Scientist: The target is leucyl/phenylalanyl-tRNA--protein transferase from Schleiferiaceae, possibly just one domain of it. The site is mostly loop, near its N-terminus, and the binder is a 90-residue miniprotein.

The target sequence is MSGQNSEATSIFPYPKQEHPGDYPVFVGGELSPVVLIDAYRHGYFPWYEPGTTIQWWSPDPRMVLFPEKVHVSHSMRAVFHKGHFQRTQNQAFEKVISQCALVKRPGQEGTWIGRDIMRAYIRLHRMGIAHSFETWLDGRLVGGFYGVWLGQVFFGESMFSLEANASKFALISACRHWASTGEIQLIDCQMSTSHLRSMGAEEISRSEFIELLKKWVG

The starting binder is MMDPDELFKKFLKIAIKYAIFGSFEGGFLIVKNVEEFLKELEELGIKYEKLEDGRYEVEFPLSPKAPLINVYPPEMAEEKIKEYKERFKR

Predicted structure:
């Protein structure tokens, strides 16, 4: 973060160790690219109900996935062997984030991905910062995920699956590629879920997560 | 009285509803419609004090190290946002 945007890059301090992480650290502001990049770089992400004030979160512990630790079950080995899914990157970002916005989540009325989030992340995509990974079946988009890519860290935002295993196919494919190339050393999953844990994600302390951000994003 | 966890959640909803900008970790909030905001806090039994500089000290601990929240009216927003940004300029 040098050069022309230096006066805007100091919005988010690293979170204090004593913040419990179970309520937002900051509220308000805007979803501009400068603000979003600064937030991710310091361990924050926006997560709030559409139409309400922006909330900036930094959970403790933080759920992460190291690409080389992704779990590939016997059933997923069969999916890869069958070869019916095709994968791409950045071919359908708008469709991917739109499908993620339609996913129903337990305990929530509606989606957290509203018009403002969608518009902001499409803008990040056009800047080469947000990326999507797609799973296709017979030319139909049937699964995928998107996130923010800074340095060697991928901040996973959301995924969807319209066919069994479609999102897993995209994620495992990306992890295998990243493990072989070193392009991504860490996937930020933000909050713990049993689904991500079953795929090899693990909880680390926020302090450890921040140290990894300093190492791999700078 | 109300369960402390339930009171915290209600306070958080009110704070988010009125916030222009804030840092719960930093112990401050800039709110729109300060009079309405304070009225909702009073309905929850939350105490506050108006200070000479025009801010309100709200007695509600968000963390062990920030037992009070400084609440600023909208006319102080530009100044306080600028101050906050300067603290973290690098």
């Amino acid at each position: 973060m040098s050069g022309q945007n230096s006066e805007a890059t100091s919005i988010f301090p690293y979170p204090k160790q004593e913040h419990p992480g179970d309520y937002p650290v900051f509220v308000g502001g805007e979803l501009s690219p400068v603000v979003l990049i600064d937030a991710y770089r310091h361990g924050y992400f926006p997560w709030y109900e559409p139409g309400t004030t922006i909330q900036w979160w930094s959970p403790d512990p933080r759920m992460v996935l190291f690409p080389e630790k992704v779990h590939v079950s016997h059933s997923m080995r069969a999916v890869f062997h069958k070869g019916h899914f095709q994968r791409t990157q950045n071919q359908a970002f708008e469709k991917v984030i739109s499908q993620c916005a339609l996913v129903k989540r337990p305990g929530q009325e509606g989606t957290w991905i509203g018009r403002d989030i969608m518009r902001a992340y499409i803008r990040l995509h056009r800047m080469g910062i947000a990326h999507s990974f797609e799973t296709w079946l017979d030319g139909r988009l049937v699964g995928g995920f998107y996130g923010v890519w800074l340095g060697q860290v991928f901040f996973g935002e959301s995924m969807f699956s319209l066919e069994a295993n479609a999102s897993k196919f995209a994620l495992i494919s990306a992890c295998r590629h990243w493990a072989s190339t070193g392009e991504i050393q860490l996937i930020d999953c933000q909050m713990s879920t049993s689904h991500l844990r079953s795929m090899g994600a693990e909880e680390i302390s926020r302090s450890e997560f921040i140290e990894l951000l300093k190492k791999w994003v700078g | 009285m109300m369960d402390p966890d339930e009171l915290f959640k209600k306070f958080l909803k009110i704070a988010i509803k009125y916030a222009i900008f804030g840092s719960f970790e930093g112990g401050f909030l800039i709110v729109k419609n300060v009079e309405e905001f304070l009225k909702e806090l009073e309905e929850l039994g939350i105490k506050y004090e108006k200070l000479e500089d025009g801010r309100y000290e709200v007695e509600f601990p968000l963390s062990p190290k920030a037992p009070l929240i400084n609440v600023y009216p909208p006319e102080m927003a530009e100044e306080k946002i600028k101050e906050y940004k300067e603290r973290f300029k690098r």

What is the site like?

Colleague: It centers on a stretch from target Ser10 to Gly29, rich in prolines and hydrophobic residues, with Thr53 and Gln55 alongside. Every structure and outcome here is a computed prediction of the interface, not a laboratory measurement.

Scientist: What does G26E+P74D do to the starting binder?

Colleague: The pair is predicted to strengthen binding, and this variant becomes the working design. In a binder loop, Gly26 has no stable contact, whereas Glu26 forms a salt bridge with target Lys16. Binder Lys85 also gains packing against target Ile11. Position 74, in helix 3, makes no lasting contact as proline or aspartate. The charge pairing is a plausible contributor, but neither edit is tested alone.

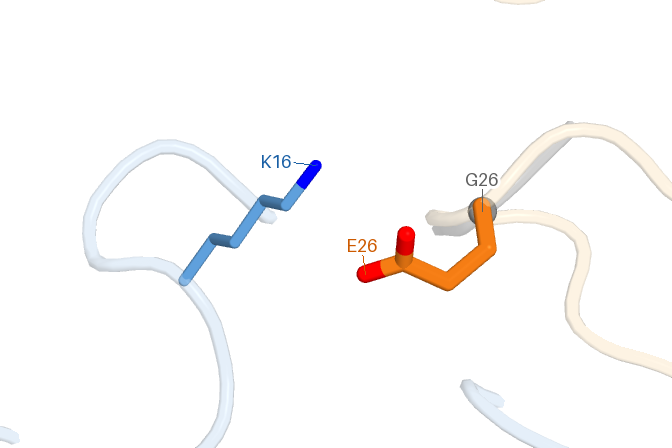
G26E beside target Lys16, with the old side chain in gray, the new one in orange and target residues in blue. In every panel, a dashed line is a polar contact in that particular model; the description keeps to bonds found in a majority of the models.

Scientist: And G22L?

Colleague: It is predicted to weaken binding sharply. Gly22, in the binder's first strand, makes a backbone-to-backbone hydrogen bond with target Val27. With leucine, no reliable bound arrangement emerges. Glycine probably lets the two backbones approach closely, leaving no room for a bulky side chain.

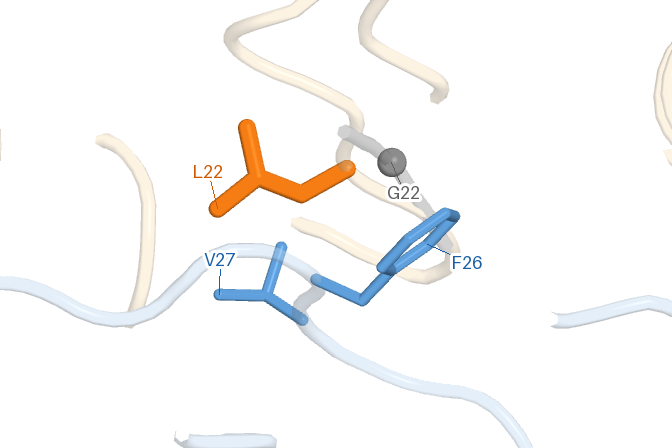
G22L laid onto the earlier design's pose, with target Phe26 and Val27.

Scientist: How does Y84S fare?

Colleague: Predicted binding is weaker. Tyr84, in binder helix 3, rests against target Phe26, and serine loses that contact. Binder Phe88 picks up target Ile11 and Phe12, but the Glu26 salt bridge and Lys85 packing disappear. Serine seems too short and polar to cover the target's aromatic ring.

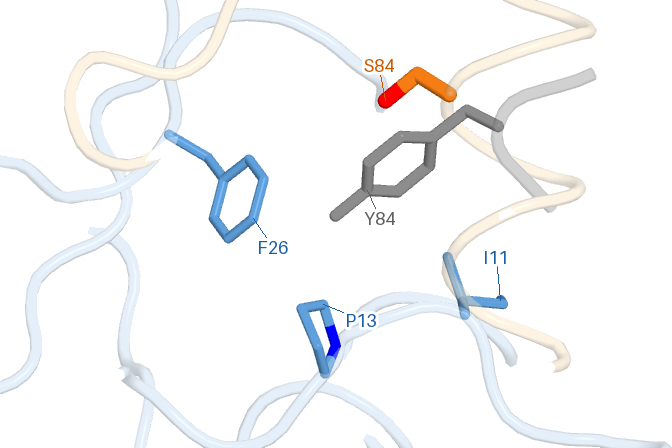
Y84S with target Ile11, Pro13 and Phe26.

Scientist: What about S23L+L51K+R55S+F60N?

Colleague: Together they are predicted to weaken binding. Ser23, in binder strand 1, hydrogen-bonds to the backbone of target Val25 and lies against target Phe26. Leucine contacts both and reaches Pro13, but cannot make the side-chain hydrogen bond. The other three positions have no persistent target contact before or after. Position 23 is a natural suspect, though this variant cannot single it out.

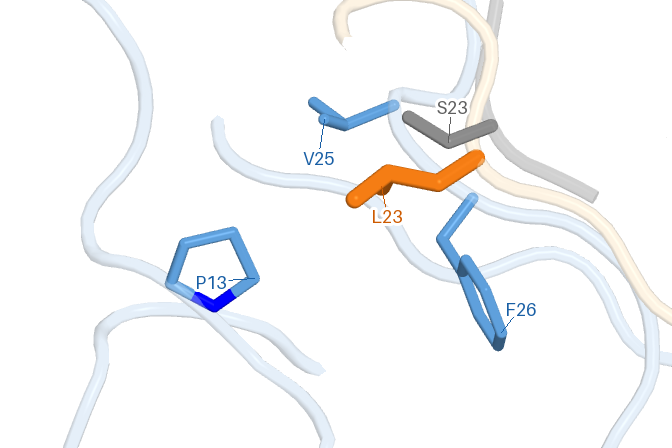
S23L with target Pro13, Val25 and Phe26.

Scientist: What if R55S is made alone?

Colleague: That is predicted to strengthen binding, so it joins the working design. Neither arginine nor serine at this position in binder strand 4 holds a target contact, and the contacts don't explain the gain. The salt bridge from binder Glu26 to target Lys16 actually disappears, suggesting it is dispensable.

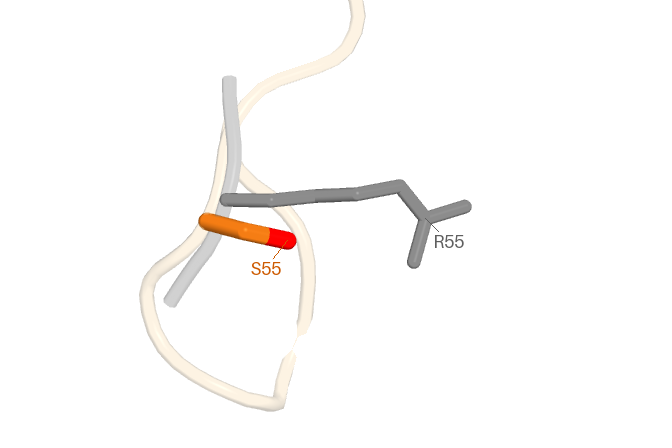
R55S, with no target residue near enough to draw.

Scientist: What happens with F24M?

Colleague: The prediction is for much weaker binding. Phe24, in a binder loop, only grazes target Tyr23 and Val25 in the working design, although it packs against Tyr23, Pro24 and Val27 in the starting complex. With methionine, the complex cannot be placed with confidence. Perhaps the rigid ring supports the loop's shape in a way a flexible chain cannot.

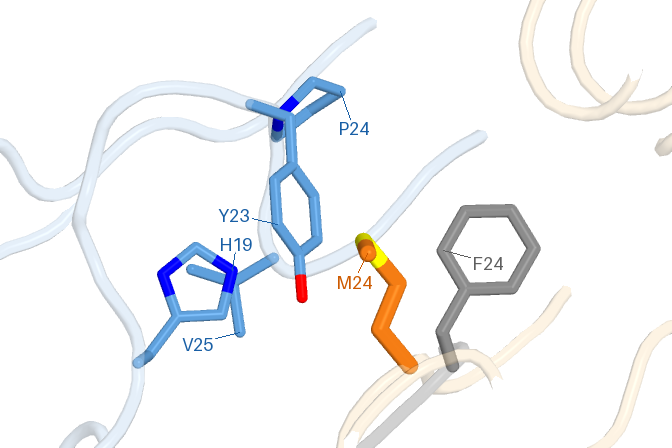
F24M laid onto the earlier design's pose, with target His19, Tyr23, Pro24 and Val25.

Scientist: And I16V?

Colleague: This edit is predicted to weaken binding greatly. In binder helix 1, valine keeps both of isoleucine's contacts, a backbone hydrogen bond to target Thr53 and packing against Gln55. Elsewhere, binder Ala19 loses target Val27, while binder Phe24 gains a backbone hydrogen bond with target Val25. Removing one carbon may disturb the local fit, but these shifts hardly account for so large a drop.

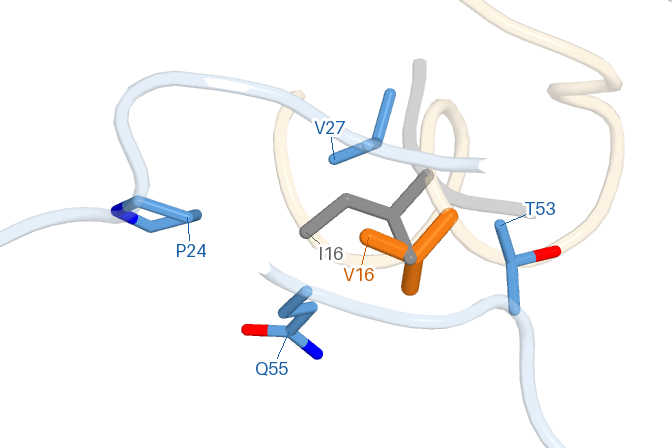
I16V with target Pro24, Val27, Thr53 and Gln55.

Scientist: What does L12M do?

Colleague: It weakens predicted binding. Leu12, also in helix 1, just brushes target Tyr23 and Pro24, and methionine presses more fully against both. Binder Phe24 again gains the backbone bond with target Val25, but binder Phe21 loses its packing on target Phe26. Extra contact in one place may come at the cost of fit in another.

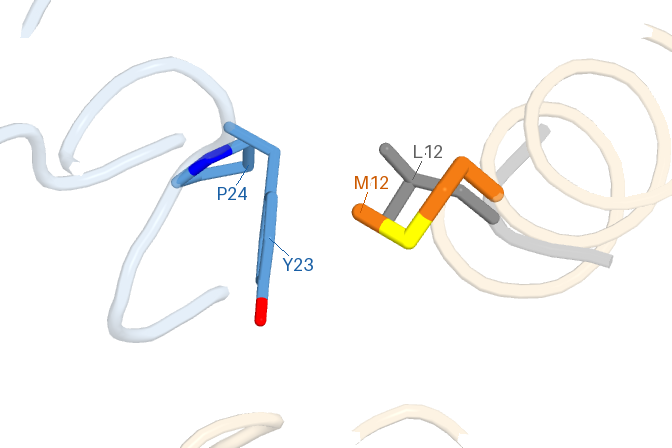
L12M with target Tyr23 and Pro24.

Scientist: How about F8L?

Colleague: Binding is expected to weaken. Phe8, in binder helix 1, lies against target Tyr23, and leucine doesn't maintain that contact. Binder Leu12 takes up Tyr23, and Ala19 and Phe24 gain contacts too. However, binder Ile20 and Ser23 lose their hydrogen bonds to target Gly29 and Val25, and binder Phe21 leaves target Phe26. The aromatic pairing may help position the neighboring strand.

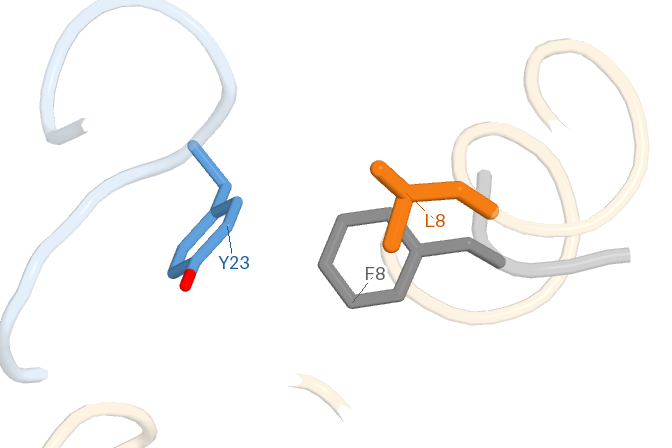
F8L with target Tyr23.

Scientist: And F8A+F88H?

Colleague: The pair is predicted to weaken binding severely. Binder Phe8 and Phe88 sit against target Tyr23 and Pro13 respectively, and replacing them leaves no dependable model of the complex. Alanine removes one ring and histidine makes the other more polar, so two hydrophobic contacts may fail together. Their shares of the loss can't be separated.

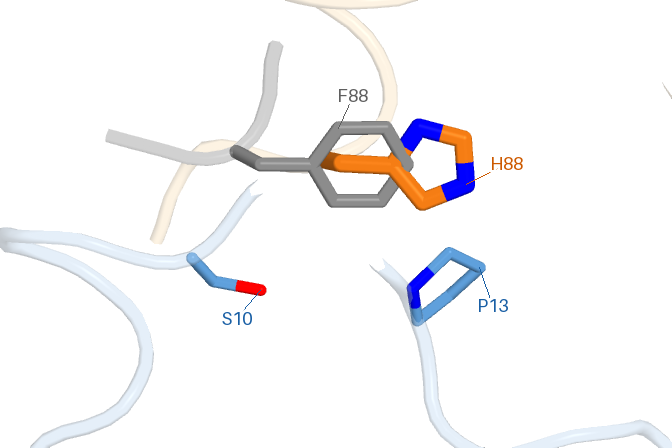
F88H with target Ser10 and Pro13.

Scientist: What about F88L?

Colleague: Stronger binding is predicted, and the working design takes on this edit. In binder helix 3, leucine retains phenylalanine's contact with target Pro13 and adds Ile11. A branched aliphatic side chain may fit between those nonpolar residues better than a flat ring.

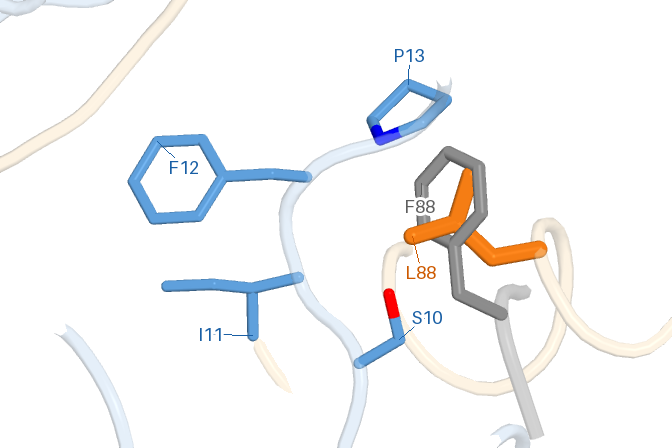
F88L with target Ser10, Ile11, Phe12 and Pro13.

Scientist: What does E36K do?

Colleague: Predicted binding is essentially unchanged, so the working design stays as it is. Neither residue at this position in binder helix 2 engages the target, which may be why reversing the charge matters so little.

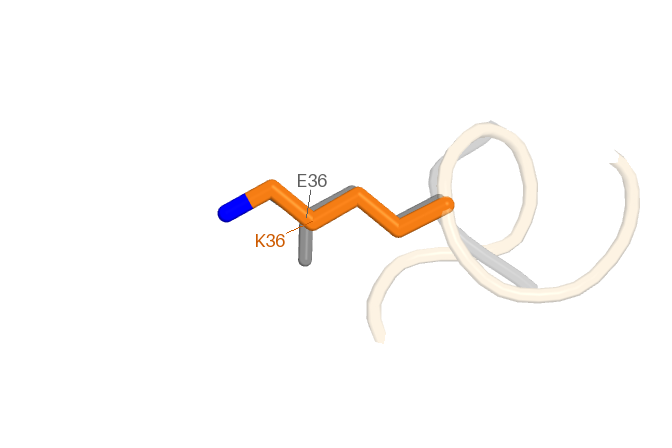
E36K, with no target residue within drawing range.

Scientist: And D5N?

Colleague: It makes little difference to predicted binding and isn't kept. Neither aspartate nor asparagine holds a target contact here in binder helix 1, so the negative charge appears unimportant to the interface.

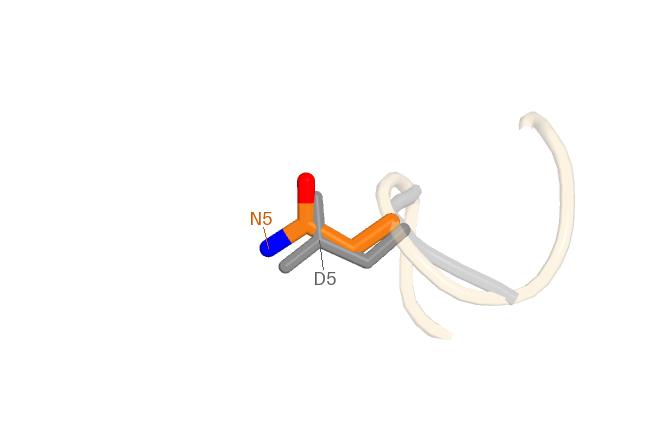
D5N, with no target residue close enough to show.

Scientist: How does I20V+E36K+L51K+F60N fare?

Colleague: The combination is predicted to strengthen binding, and all four edits enter the working design. Val20, in binder strand 1, preserves isoleucine's backbone hydrogen bond with target Gly29. Positions 36, 51 and 60 still make no stable target contact, while binder Glu25 gains a hydrogen bond to target His19. No single edit can take the credit. Still, R55S, L51K and F60N now all sit in an improved design, which adds to the suspicion about S23L.

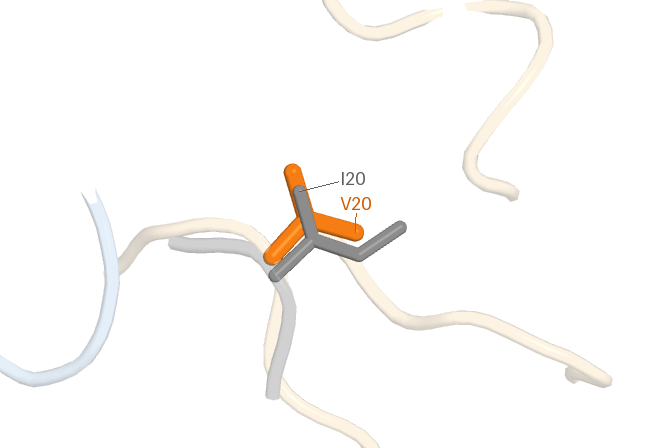
I20V, with no target residue near enough to be drawn.

Scientist: What happens with S23G?

Colleague: Predicted binding stays about level, and the working design keeps serine. Glycine gives up the hydrogen bond to target Val25 and only skims Val25 and Phe26, while binder Tyr84 also loses target Phe26. Binder Phe24 may compensate, gaining a backbone bond with target Val25 and packing against Tyr23 and Val27. Serine's hydroxyl thus seems optional, so any trouble with leucine here is more likely its bulk.

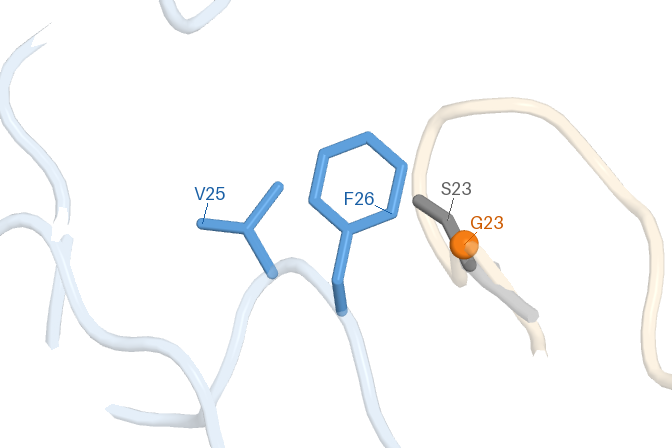
S23G with target Val25 and Phe26.

Scientist: And V20Y+S23F+E26G+L88R?

Colleague: These are predicted to weaken binding by a wide margin. Tyr20 loses valine's backbone bond to target Gly29, making only glancing contact there. Phe23 trades serine's hydrogen bond for packing against target Pro13, Val25 and Phe26. Gly26 gives up the contact that glutamate now makes with target Phe26, and Arg88 keeps target Pro13 but loses Ile11. Binder Glu25 also loses its hydrogen bonds to target Lys16 and His19, and Tyr84 comes off target Phe26. Crowding along the strand and a charge on a nonpolar patch could both contribute, but neither is isolated.

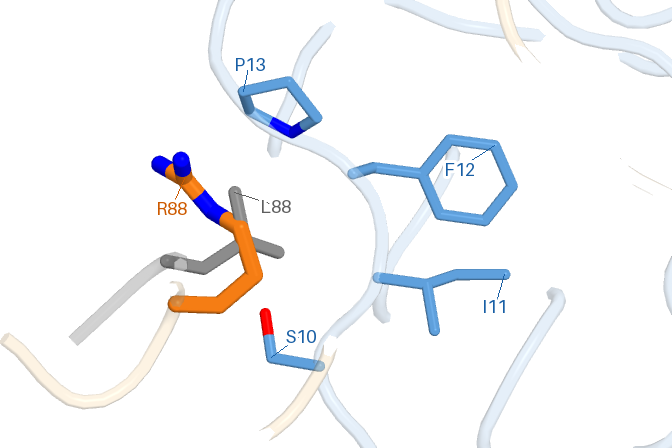
L88R with target Ser10, Ile11, Phe12 and Pro13.

Scientist: Which design comes out best overall?

Colleague: The one carrying I20V+G26E+E36K+L51K+R55S+F60N+P74D+F88L. Its interface is confidently modelled, and it is predicted to bind far more strongly than the starting binder.

Its sequence is MMDPDELFKKFLKIAIKYAVFGSFEEGFLIVKNVEKFLKELEELGIKYEKKEDGSYEVENPLSPKAPLINVYPDEMAEEKIKEYKERLKR

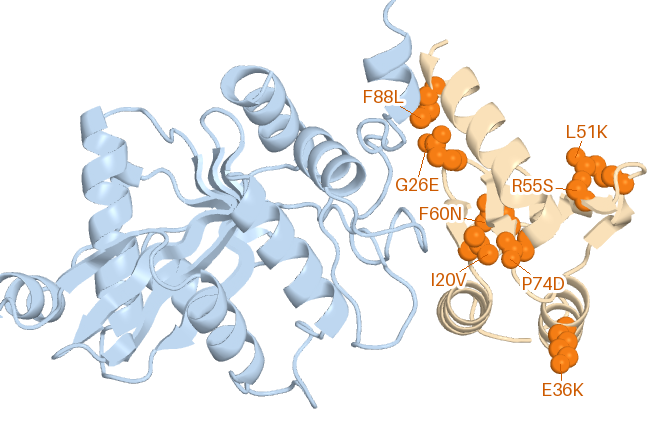
The whole final complex, with the target in pale blue, the binder in pale orange and side chains that differ from the start as orange spheres.

Scientist: So what does this target want from a binder?

Colleague: The predictions favor a strand lying close along target Val25 to Gly29, with backbone hydrogen bonds from binder positions 20 and 22. That goes with valine at 20, glycine at 22, and serine or glycine at 23. In the following loop, they favor phenylalanine at 24, and the best design uses Glu25 for hydrogen bonds to target Lys16, His19 and Tyr23.

Around the strand, they favor well-fitted hydrophobic side chains. Binder Phe8 meets target Tyr23, Leu12 meets Pro24, and Ile16 sits by Thr53 and Gln55. Binder Phe21 and Tyr84 cover target Phe26 and Ile11, while Leu88 lies against target Ile11 and Pro13.

The predictions argue against adding bulk to the strand, shrinking Phe8, Ile16 or Tyr84, and putting methionine at 12 or 24. Polar residues at 88 also look unpromising, though they appear only alongside other edits.